# Substitutions in a minibinder against the amidase XlyA

The target is the N-acetylmuramoyl-L-alanine amidase XlyA from Streptomyces, or possibly one domain of it.

Target sequence: MDKTAEFYVVKRGDTLGKIAAMFRVTLDQILEWNPQITDPDVIFPKQRIRVAPPHSHHDDEYEPFPGTDFFQSSVSSPVIEAMGYRLIEEDCSAYAEGPDSQWSEADRKSYAKWQRKLGFSGRDADGTPGPKSWERLHVPAVYE

Starting binder sequence: SNITVKELEELAKNFYKKPPKEREKIVKEIEEKVKDNPELYKEFKKFKRAYLRGRPMARVLFWAFVKELRELEKAQQ

In silico complex, binder last:
């Protein structure tokens, strides 16, 4: 769900400075909320940028647990790809060519390794992510 | 390219396990190796900016940089 108060769609002629003034925030705040912007002088029409603080200020750079229903083969999300990279970094990879955005058996097997590394067993280590194991994985928040 | 996908994957996997001074050396070494390749340097700079700001997203951007090198290696085969 797109909340207009949190995001702005860039129009021709916009600069980040003008957008910051429009929403009564500083350029530094815009850059803080949009780490995907590496050059503040380069933005494009139709680009979506965050113009309000993220939901959680203390952990706003980590992805919150999206719920167990999120992890299904029908779901494709950059969150799943970011999860996969973190699993590789934790030596919990079952990926052949690396993770992608689609939930798959490789993700389930890799996550089960993470759960076992944390000391879970049985049904609690079946590769279905849960909130405790998710919080410890520190999956970076992914922005547009 | 002066760096291979295999070398870069190993660096990406272990980067945040290294001490900060070693990370600084690695960033400088990678930059010198890729600054003359505009496509690689563009992706590297996205990582570098996030890394210097201490953002967790830098981890994902490092892996995006690895993916860019992998695409270039495939194009050269």
């Amino acid at each position: 769900m797109d909340k207009t108060a949190e995001f702005y769609v860039v129009k021709r002629g916009d600069t980040l400075g003008k957008i910051a003034a429009m929403f009564r925030v500083t350029l530094d705040q815009i850059l803080e909320w949009n780490p995907q912007i590496t050059d503040p002088d380069v933005i494009f029409p139709k680009q979506r940028i965050r113009v309000a603080p993220p939901h959680s200020h203390h952990d706003d750079e980590y992805e919150p647990f999206p719920g167990t229903d999120f992890f299904q083969s029908s779901v494709s999300s950059p969150v799943i790809e970011a999860m996969g990279y973190r699993l590789i970094e934790e030596d919990c990879s079952a990926y052949a060519e690396g993770p992608d955005s689609q939930w798959s058996e490789a993700d389930r097997k890799s996550y089960a390794k993470w759960q076992r590394k944390l000391g879970f067993s049985g049904r609690d280590a079946d590769g279905t992510p849960g909130p405790k194991s998710w919080e410890r994985l520190h999956v970076p928040a992914v922005y547009e | 390219s002066n760096i291979t996908v295999k070398e870069l994957e190993e660096l990406a996997k272990n980067f945040y396990k290294k001490p900060p001074k070693e990370r600084e050396k690695i960033v400088k070494e990678i930059e010198e190796k890729v600054k003359d390749n505009p496509e690689l340097y563009k992706e590297f700079k996205k990582f570098k900016r996030a890394y210097l700001r201490g953002r967790p997203m830098a981890r994902v951007l490092f892996w995006a940089f690895v993916k860019e090198l992998r695409e270039l290696e495939k194009a050269q085969q």

Every structure and outcome described here is a computed prediction, and none comes from an experiment.

Trial 1. Arg59Trp alters the binder's fourth helix, where the arginine forms a salt bridge with target Glu89 and packs against target Pro140 and the like-charged Arg86. The complex with this variant is predicted to be far less tight than with the parent, here the starting design. No reliable pose emerges, so the tryptophan's contacts are unknown. A rigid, neutral ring cannot replace the ion pair, and it may fit poorly where a flexible chain lay.

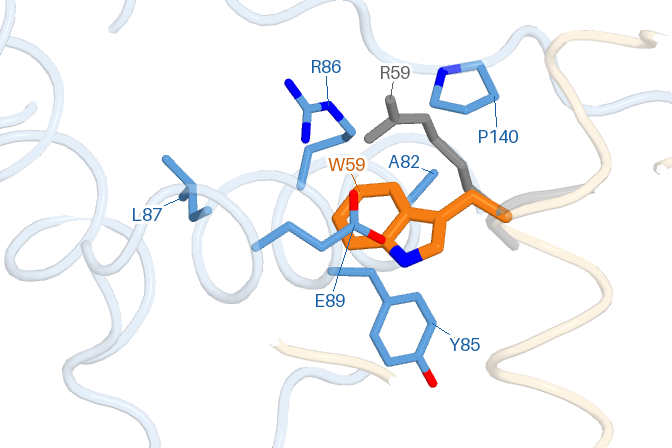
Arg59Trp laid onto the parent's pose near target Arg86, Glu89 and Pro140, with the old side chain gray, the new one orange and target residues blue. Only one of the repeated predictions is pictured each time, with dashes for its possible hydrogen bonds; the text goes by what most predictions agree on, which may be fewer bonds.

Trial 2. Pro56Glu replaces a proline early in the fourth helix that rests against target Glu61, Tyr62 and Pro140. The resulting design is predicted to be a tighter binder and becomes the parent. The pose shifts, and Glu56 keeps the packing on Glu61 and Tyr62, leaves Pro140, and makes a hydrogen bond from its own backbone to Glu61. Proline has no amide hydrogen to donate, so freeing that group may help, even though the change brings two acids together.

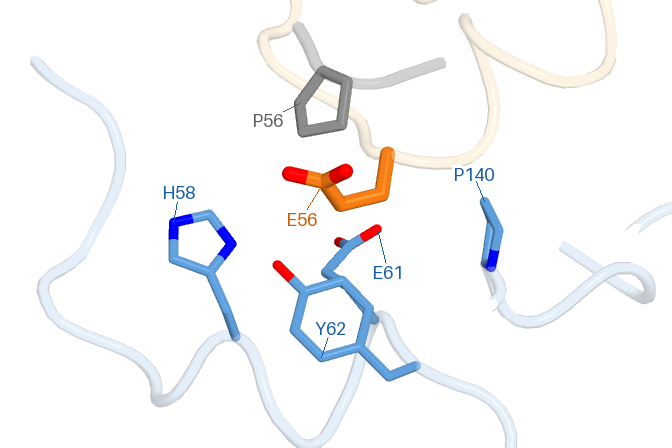
Pro56Glu beside target Glu61, Tyr62 and Pro140.

Trial 3. Arg59His returns to the binder arginine that pairs with target Glu89 and lies against target Arg86 and Pro140. With this substitution, the complex is expected to be much less stable than the parent's. The variant has no dependable placement on the target. Histidine is shorter than arginine and mostly uncharged at neutral pH, so it probably cannot sustain the salt bridge.

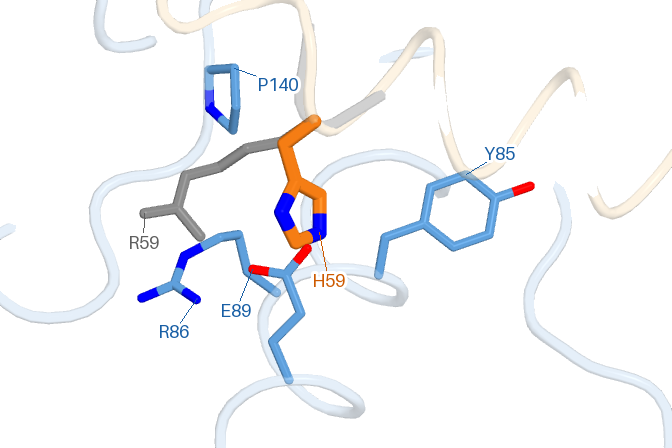
Arg59His superimposed on the parent's pose, with target Tyr85, Arg86, Glu89 and Pro140.

Trial 4. Arg59Phe puts a purely nonpolar ring in place of the same arginine, with its link to target Glu89 and its packing on target Pro140. Predicted binding moves sharply downward, again without a trustworthy pose. Three different rings now give the same result. Packing alone seems insufficient here, although these variants do not separate the loss of charge from the change of shape.

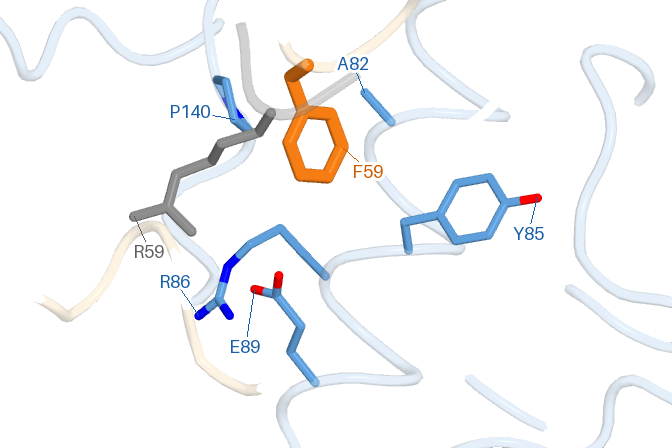
Arg59Phe among target Tyr85, Arg86, Glu89 and Pro140.

Trial 5. Glu56Ser shortens the binder residue that packs on target Glu61 and Tyr62 and bonds to Glu61 through its backbone. In predicted binding, the variant underperforms the parent. In a shifted pose, Ser56 hydrogen-bonds to the backbone of Glu61 and touches Pro140 instead of Tyr62, while binder Arg55 loses its salt bridge to Glu61. Serine also has a backbone amide hydrogen, so that feature alone is not enough. The lost ion pair may outweigh the new bond.

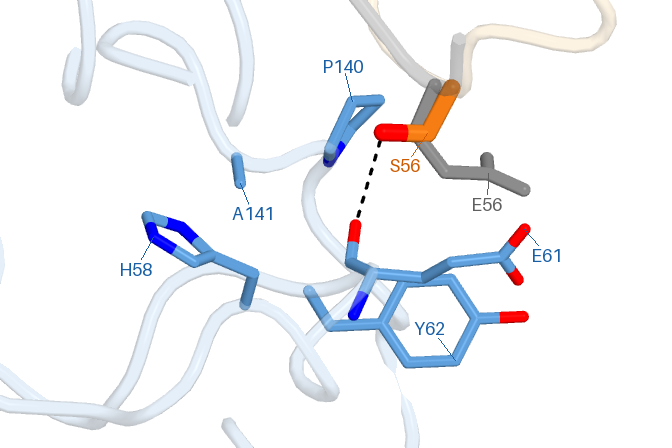
Glu56Ser with target Glu61, Tyr62 and Pro140.

Trial 6. Arg55Asp reverses a charge in the binder loop before the fourth helix, where the arginine forms a salt bridge with target Glu61. This binder is predicted to bind far more weakly than the parent. The pose moves, Asp55 finds no lasting partner, and binder Glu56 loses its backbone bond to Glu61. A new salt bridge from binder Lys74 to target Glu97 does not compensate. The likely cause is that an acid is repelled where the arginine was attracted.

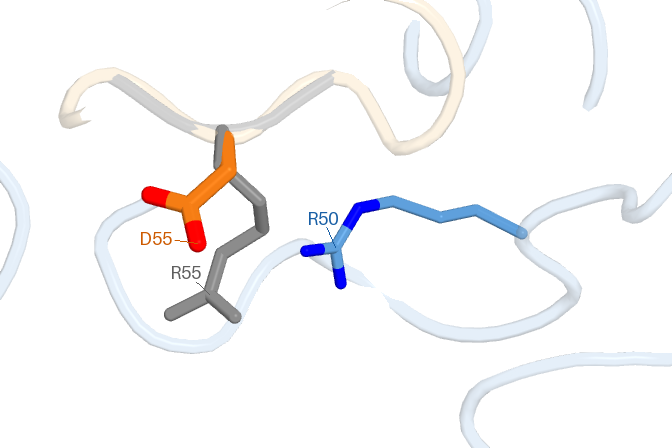
Arg55Asp near target Arg50, with the parent laid onto the variant's pose.

Trial 7. Arg55His exchanges the same loop arginine, the partner of target Glu61, for an imidazole. The modelled complex is much less tight than the parent's, and no convincing pose is found. Since histidine adds no negative charge, repulsion cannot be the whole story at this position. Both replacements point to a need for a long, positively charged side chain.

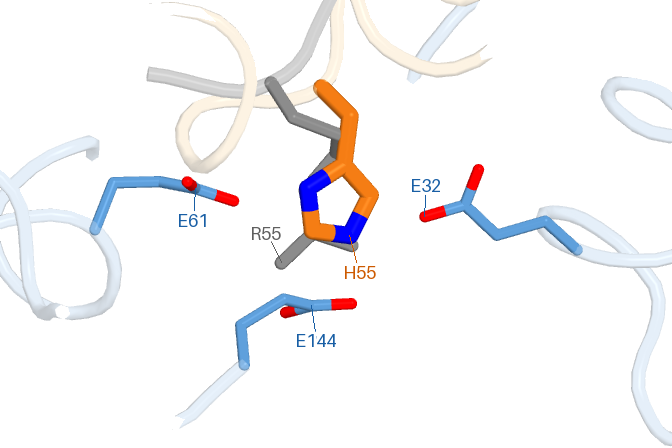
Arg55His placed on the parent's pose near target Glu32, Glu61 and Glu144.

Trial 8. Ala12Gly, Glu56Tyr and Lys67Glu enter together. Binder Ala12, in the first helix, grazes target Glu89; Glu56 lies against target Glu61 and Tyr62; and Lys67, in the fourth helix, pairs with target Glu81. The result is predicted to be a far looser binder than the parent, and its placement is uncertain. Glycine can destabilize a helix, tyrosine may crowd its neighbors, and a glutamate would repel Glu81, but the trial cannot apportion the loss.

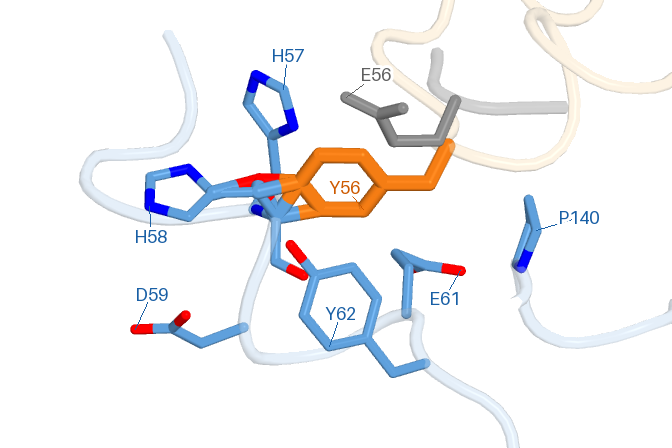
Glu56Tyr, one of three substitutions, near target His58, Glu61, Tyr62 and Pro140.

Trial 9. Arg53Ile, Val60Leu and Arg70Phe place larger or new hydrophobic groups on the binder. Arg53, in the third helix, has no persistent contact; in the fourth, Val60 packs on target Pro140 and Arg70 brushes target Glu97. With all three, the complex is expected to be much less stable than the parent's. Ile53 meets target Glu32, Leu60 reaches target Ala82, Pro140 and Val142, and Phe70 makes no steady contact. As the pose shifts, binder Lys45, Arg49 and Ala50 pick up target Thr38, Leu31 and Pro35, respectively, while binder Met57 leaves Val142. The contacts do not explain the loss, and they show that touching more of the target need not improve a design.

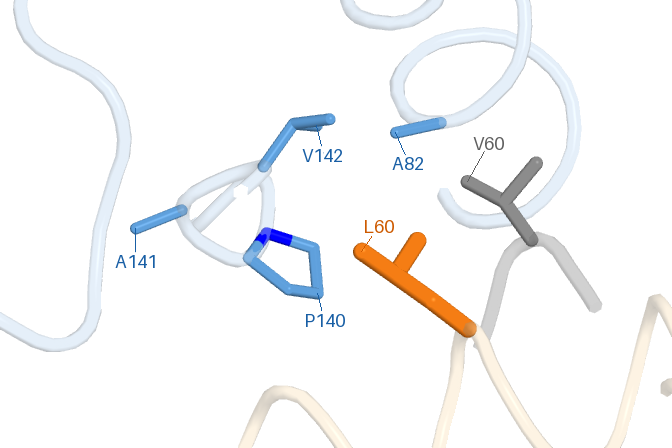
Val60Leu, one of three substitutions, with target Ala82, Pro140 and Val142.

Trial 10. Arg55Tyr, Glu56Pro and Val60Ile alter the binder's salt bridge to target Glu61, its packing and backbone bond at target Glu61 and Tyr62, and its contact with target Pro140. The predicted direction of binding is downward from the parent. In the shifted pose, Tyr55 holds no target residue, Pro56 resumes its original packing, and Ile60 adds target Ala82 and Tyr85. Binder Met57 again leaves target Val142. Losing both polar links to Glu61 is a plausible cause, though no substitution is isolated.

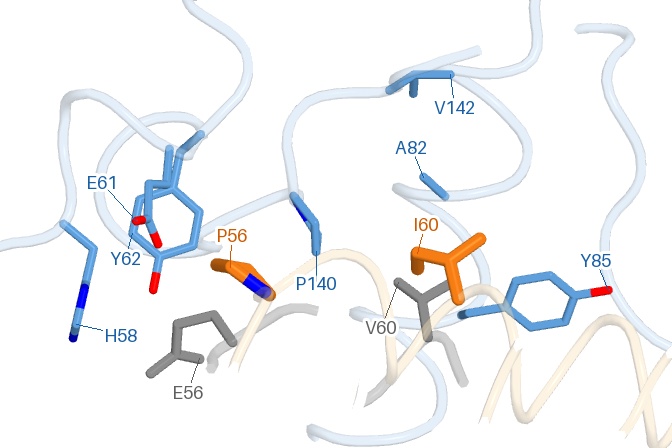
Glu56Pro and Val60Ile with target Glu61, Tyr62, Ala82, Tyr85 and Pro140.

Trial 11. Glu56Asn puts a shorter, neutral amide where the binder's glutamate packs on target Glu61 and Tyr62 and makes its backbone bond. The variant's computed binding falls below the parent's. Asn56 retains both packing partners and bonds to the backbone of Glu61, but the pose shifts and binder Arg55 loses its salt bridge. Serine does much the same, which suggests that short polar residues here favor an arrangement that costs the neighboring ion pair.

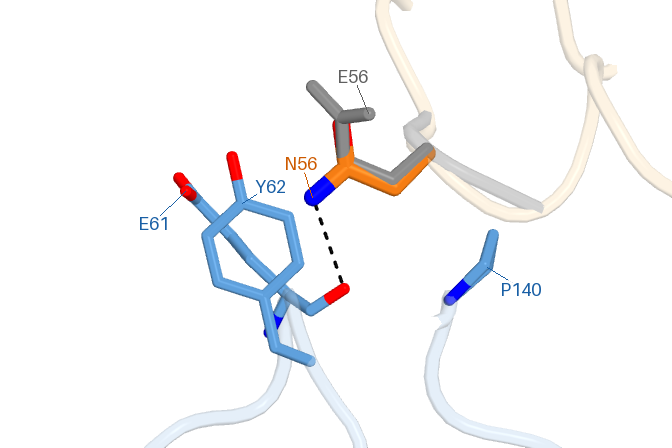
Glu56Asn beside target Glu61, Tyr62 and Pro140, with the parent laid onto the variant's pose.

Trial 12. Arg70Gly removes a fourth-helix side chain that only skims target Glu97. This binder is predicted to bind about as strongly as the parent, which is retained. The pose shifts, and Gly70 has no lasting contact. The arginine apparently contributes little, in contrast to those at binder positions 55 and 59, which form salt bridges.

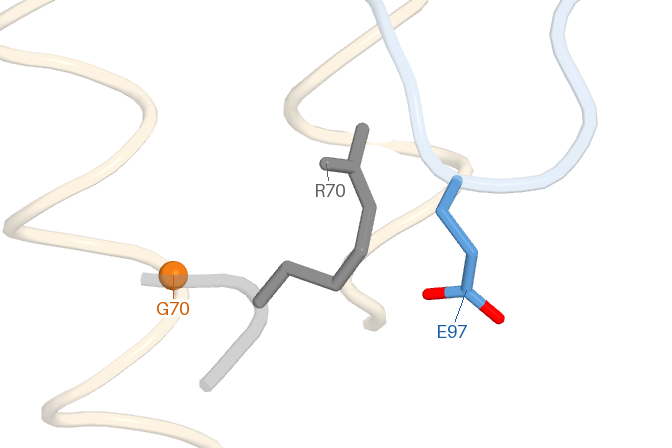
Arg70Gly near target Glu97.

Trial 13. Arg70Tyr installs an aromatic ring at the same binder position, on the fringe of target Glu97. The complex is predicted to be less tight than the parent's. As with glycine, the pose moves and the new residue has no steady partner, so the contacts do not account for the difference. Because glycine is tolerated, the cost more likely comes from adding the ring than from removing the charge.

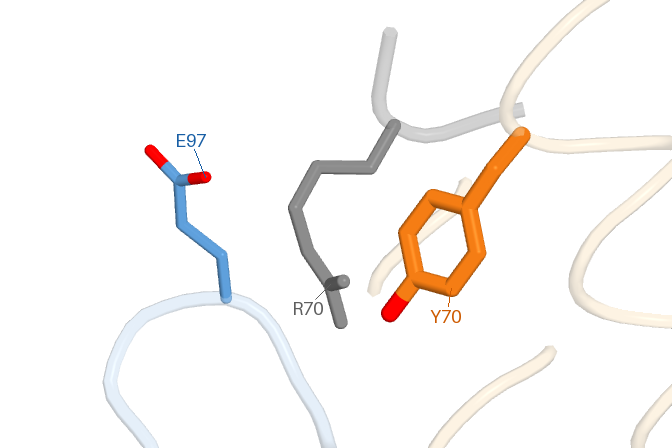
Arg70Tyr near target Glu97.

Trial 14. Met57Tyr, Phe65Leu and Glu71Lys all fall in the binder's fourth helix. Met57 packs on target Val142, while Phe65 and Glu71 have no regular contact with the target. The resulting design is predicted to be a tighter binder and becomes the parent, with all three substitutions carried forward. In a shifted pose, Tyr57 spans two target loops, touching Pro35 and Gln36 in one and Val142 and Tyr143 in the other. Binder Lys46 gains packing on target Thr38, and binder Arg55 gains packing on Pro35 and a hydrogen bond to the backbone of target Glu32. The broad tyrosine ring is the most visible explanation, but Leu65 and Lys71, though still out of contact, could contribute through the fold or overall charge.

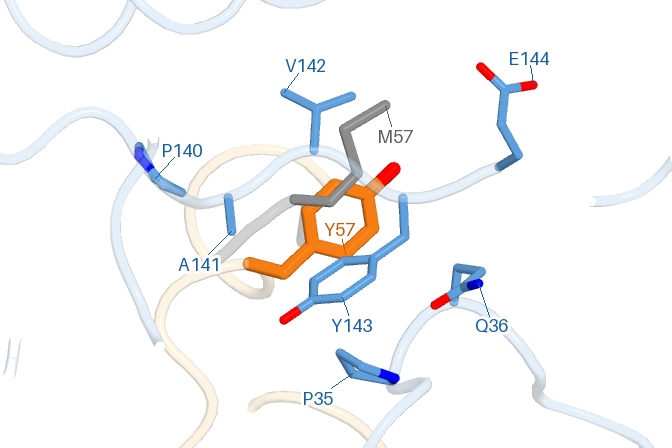
Met57Tyr, one of three substitutions, among target Pro35, Gln36, Val142 and Tyr143.

Trial 15. Tyr57Arg replaces the binder ring lying against target Pro35, Gln36, Val142 and Tyr143. Given this change, the complex is expected to be less stable than the parent's. Arg57 makes only glancing contact with target Glu61, Pro140, Ala141 and Glu144, and the contacts just gained by binder Lys46 and Arg55 disappear. The tyrosine therefore seems to help seat its neighbors, and a flexible cation is a poor substitute even with acids nearby.

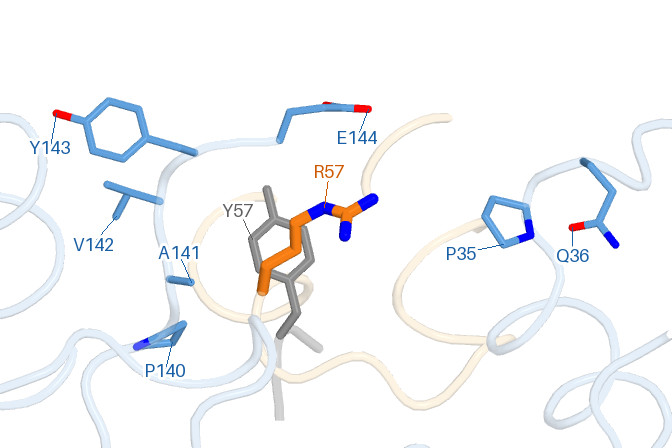
Tyr57Arg with target Pro35, Gln36, Pro140, Val142, Tyr143 and Glu144.

Trial 16. Trp63Phe shrinks a fourth-helix ring that packs on target Tyr85 and Ile88 and hydrogen-bonds to target Glu89. The variant's predicted binding roughly parallels that of the parent, which stays in place. Phe63 packs on all three residues without the hydrogen bond. Elsewhere, binder Val60 gains target Tyr85 and binder Arg70 bonds to the backbone of target Glu97, while binder Tyr57 leaves target Gln36 and binder Glu56 comes close to the like charge of target Glu61. These changes may offset one another, and aromatic packing appears to matter more here than the indole's hydrogen bond.

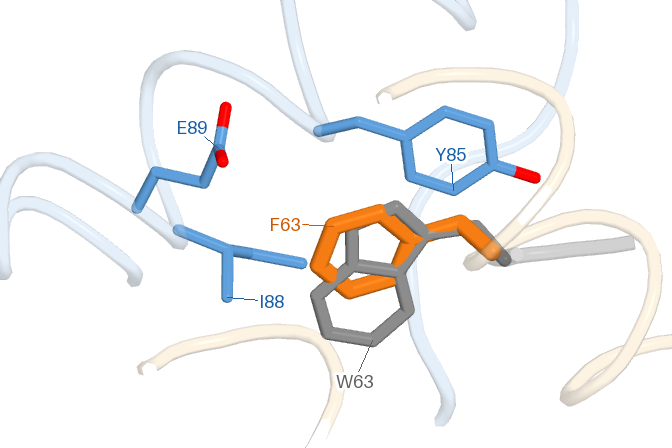
Trp63Phe against target Tyr85, Ile88 and Glu89.

Trial 17. Lys13Arg, Lys46Arg and Arg59Gln touch three binder helices. Lys13, in the first, packs on target Ile88 and pairs with target Asp91; Lys46, in the third, rests on target Thr38; and Arg59 pairs with target Glu89 beside Arg86 and Pro140. This binder is predicted to bind far more weakly than the parent and has no credible pose. Both lysine substitutions conserve charge, so the earlier results at position 59 make the neutral glutamine the chief suspect, although it is not tested alone.

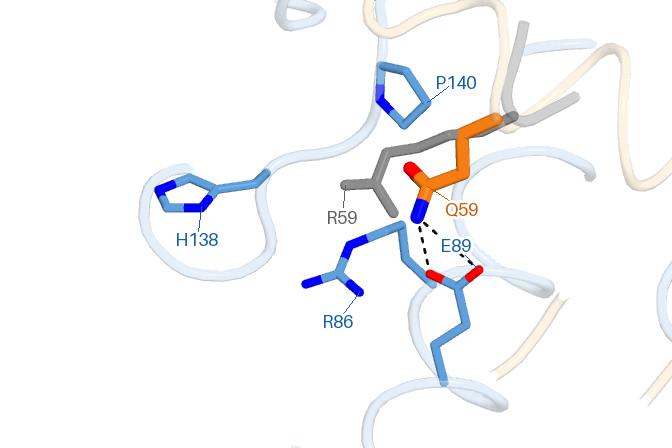
Arg59Gln, one of three substitutions, near target Arg86, Glu89 and Pro140.

The best design overall is that of trial 14, carrying Pro56Glu, Met57Tyr, Phe65Leu and Glu71Lys. It is predicted to bind far better than the starting design, and its interface is modelled with confidence.

Final binder sequence: SNITVKELEELAKNFYKKPPKEREKIVKEIEEKVKDNPELYKEFKKFKRAYLRGREYARVLFWALVKELRKLEKAQQ

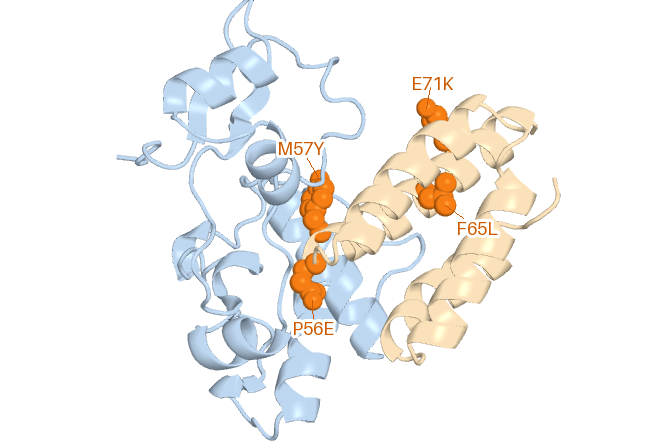
The final complex, with the target pale blue, the binder pale orange and the side chains that differ from the start shown as orange spheres.

The predictions favor a binder that meets this target's acids with long, positively charged side chains. The evidence is strongest for binder Arg59, facing target Glu89, and binder Arg55, facing target Glu61; every variant that replaces either is predicted to bind less well. Binder Lys13 and Lys17 pair with target Asp91, Lys67 with target Glu81 and Lys74 with target Glu97, although none of these is tested alone.

Among the charges, the predictions favor aromatic packing at two binder positions: tyrosine at 57, bridging the target's Pro35 and Val142 loops, and tryptophan or phenylalanine at 63, against the target helix bearing Tyr85 and Ile88. At binder position 56, glutamate is preferred to proline, serine or asparagine. Valine remains at 60, against target Pro140, since larger residues there appear only in combinations with weaker predicted binding. The changes to avoid are rings at binder position 59, aspartate or histidine at 55, arginine at 57, and tyrosine at the peripheral position 70.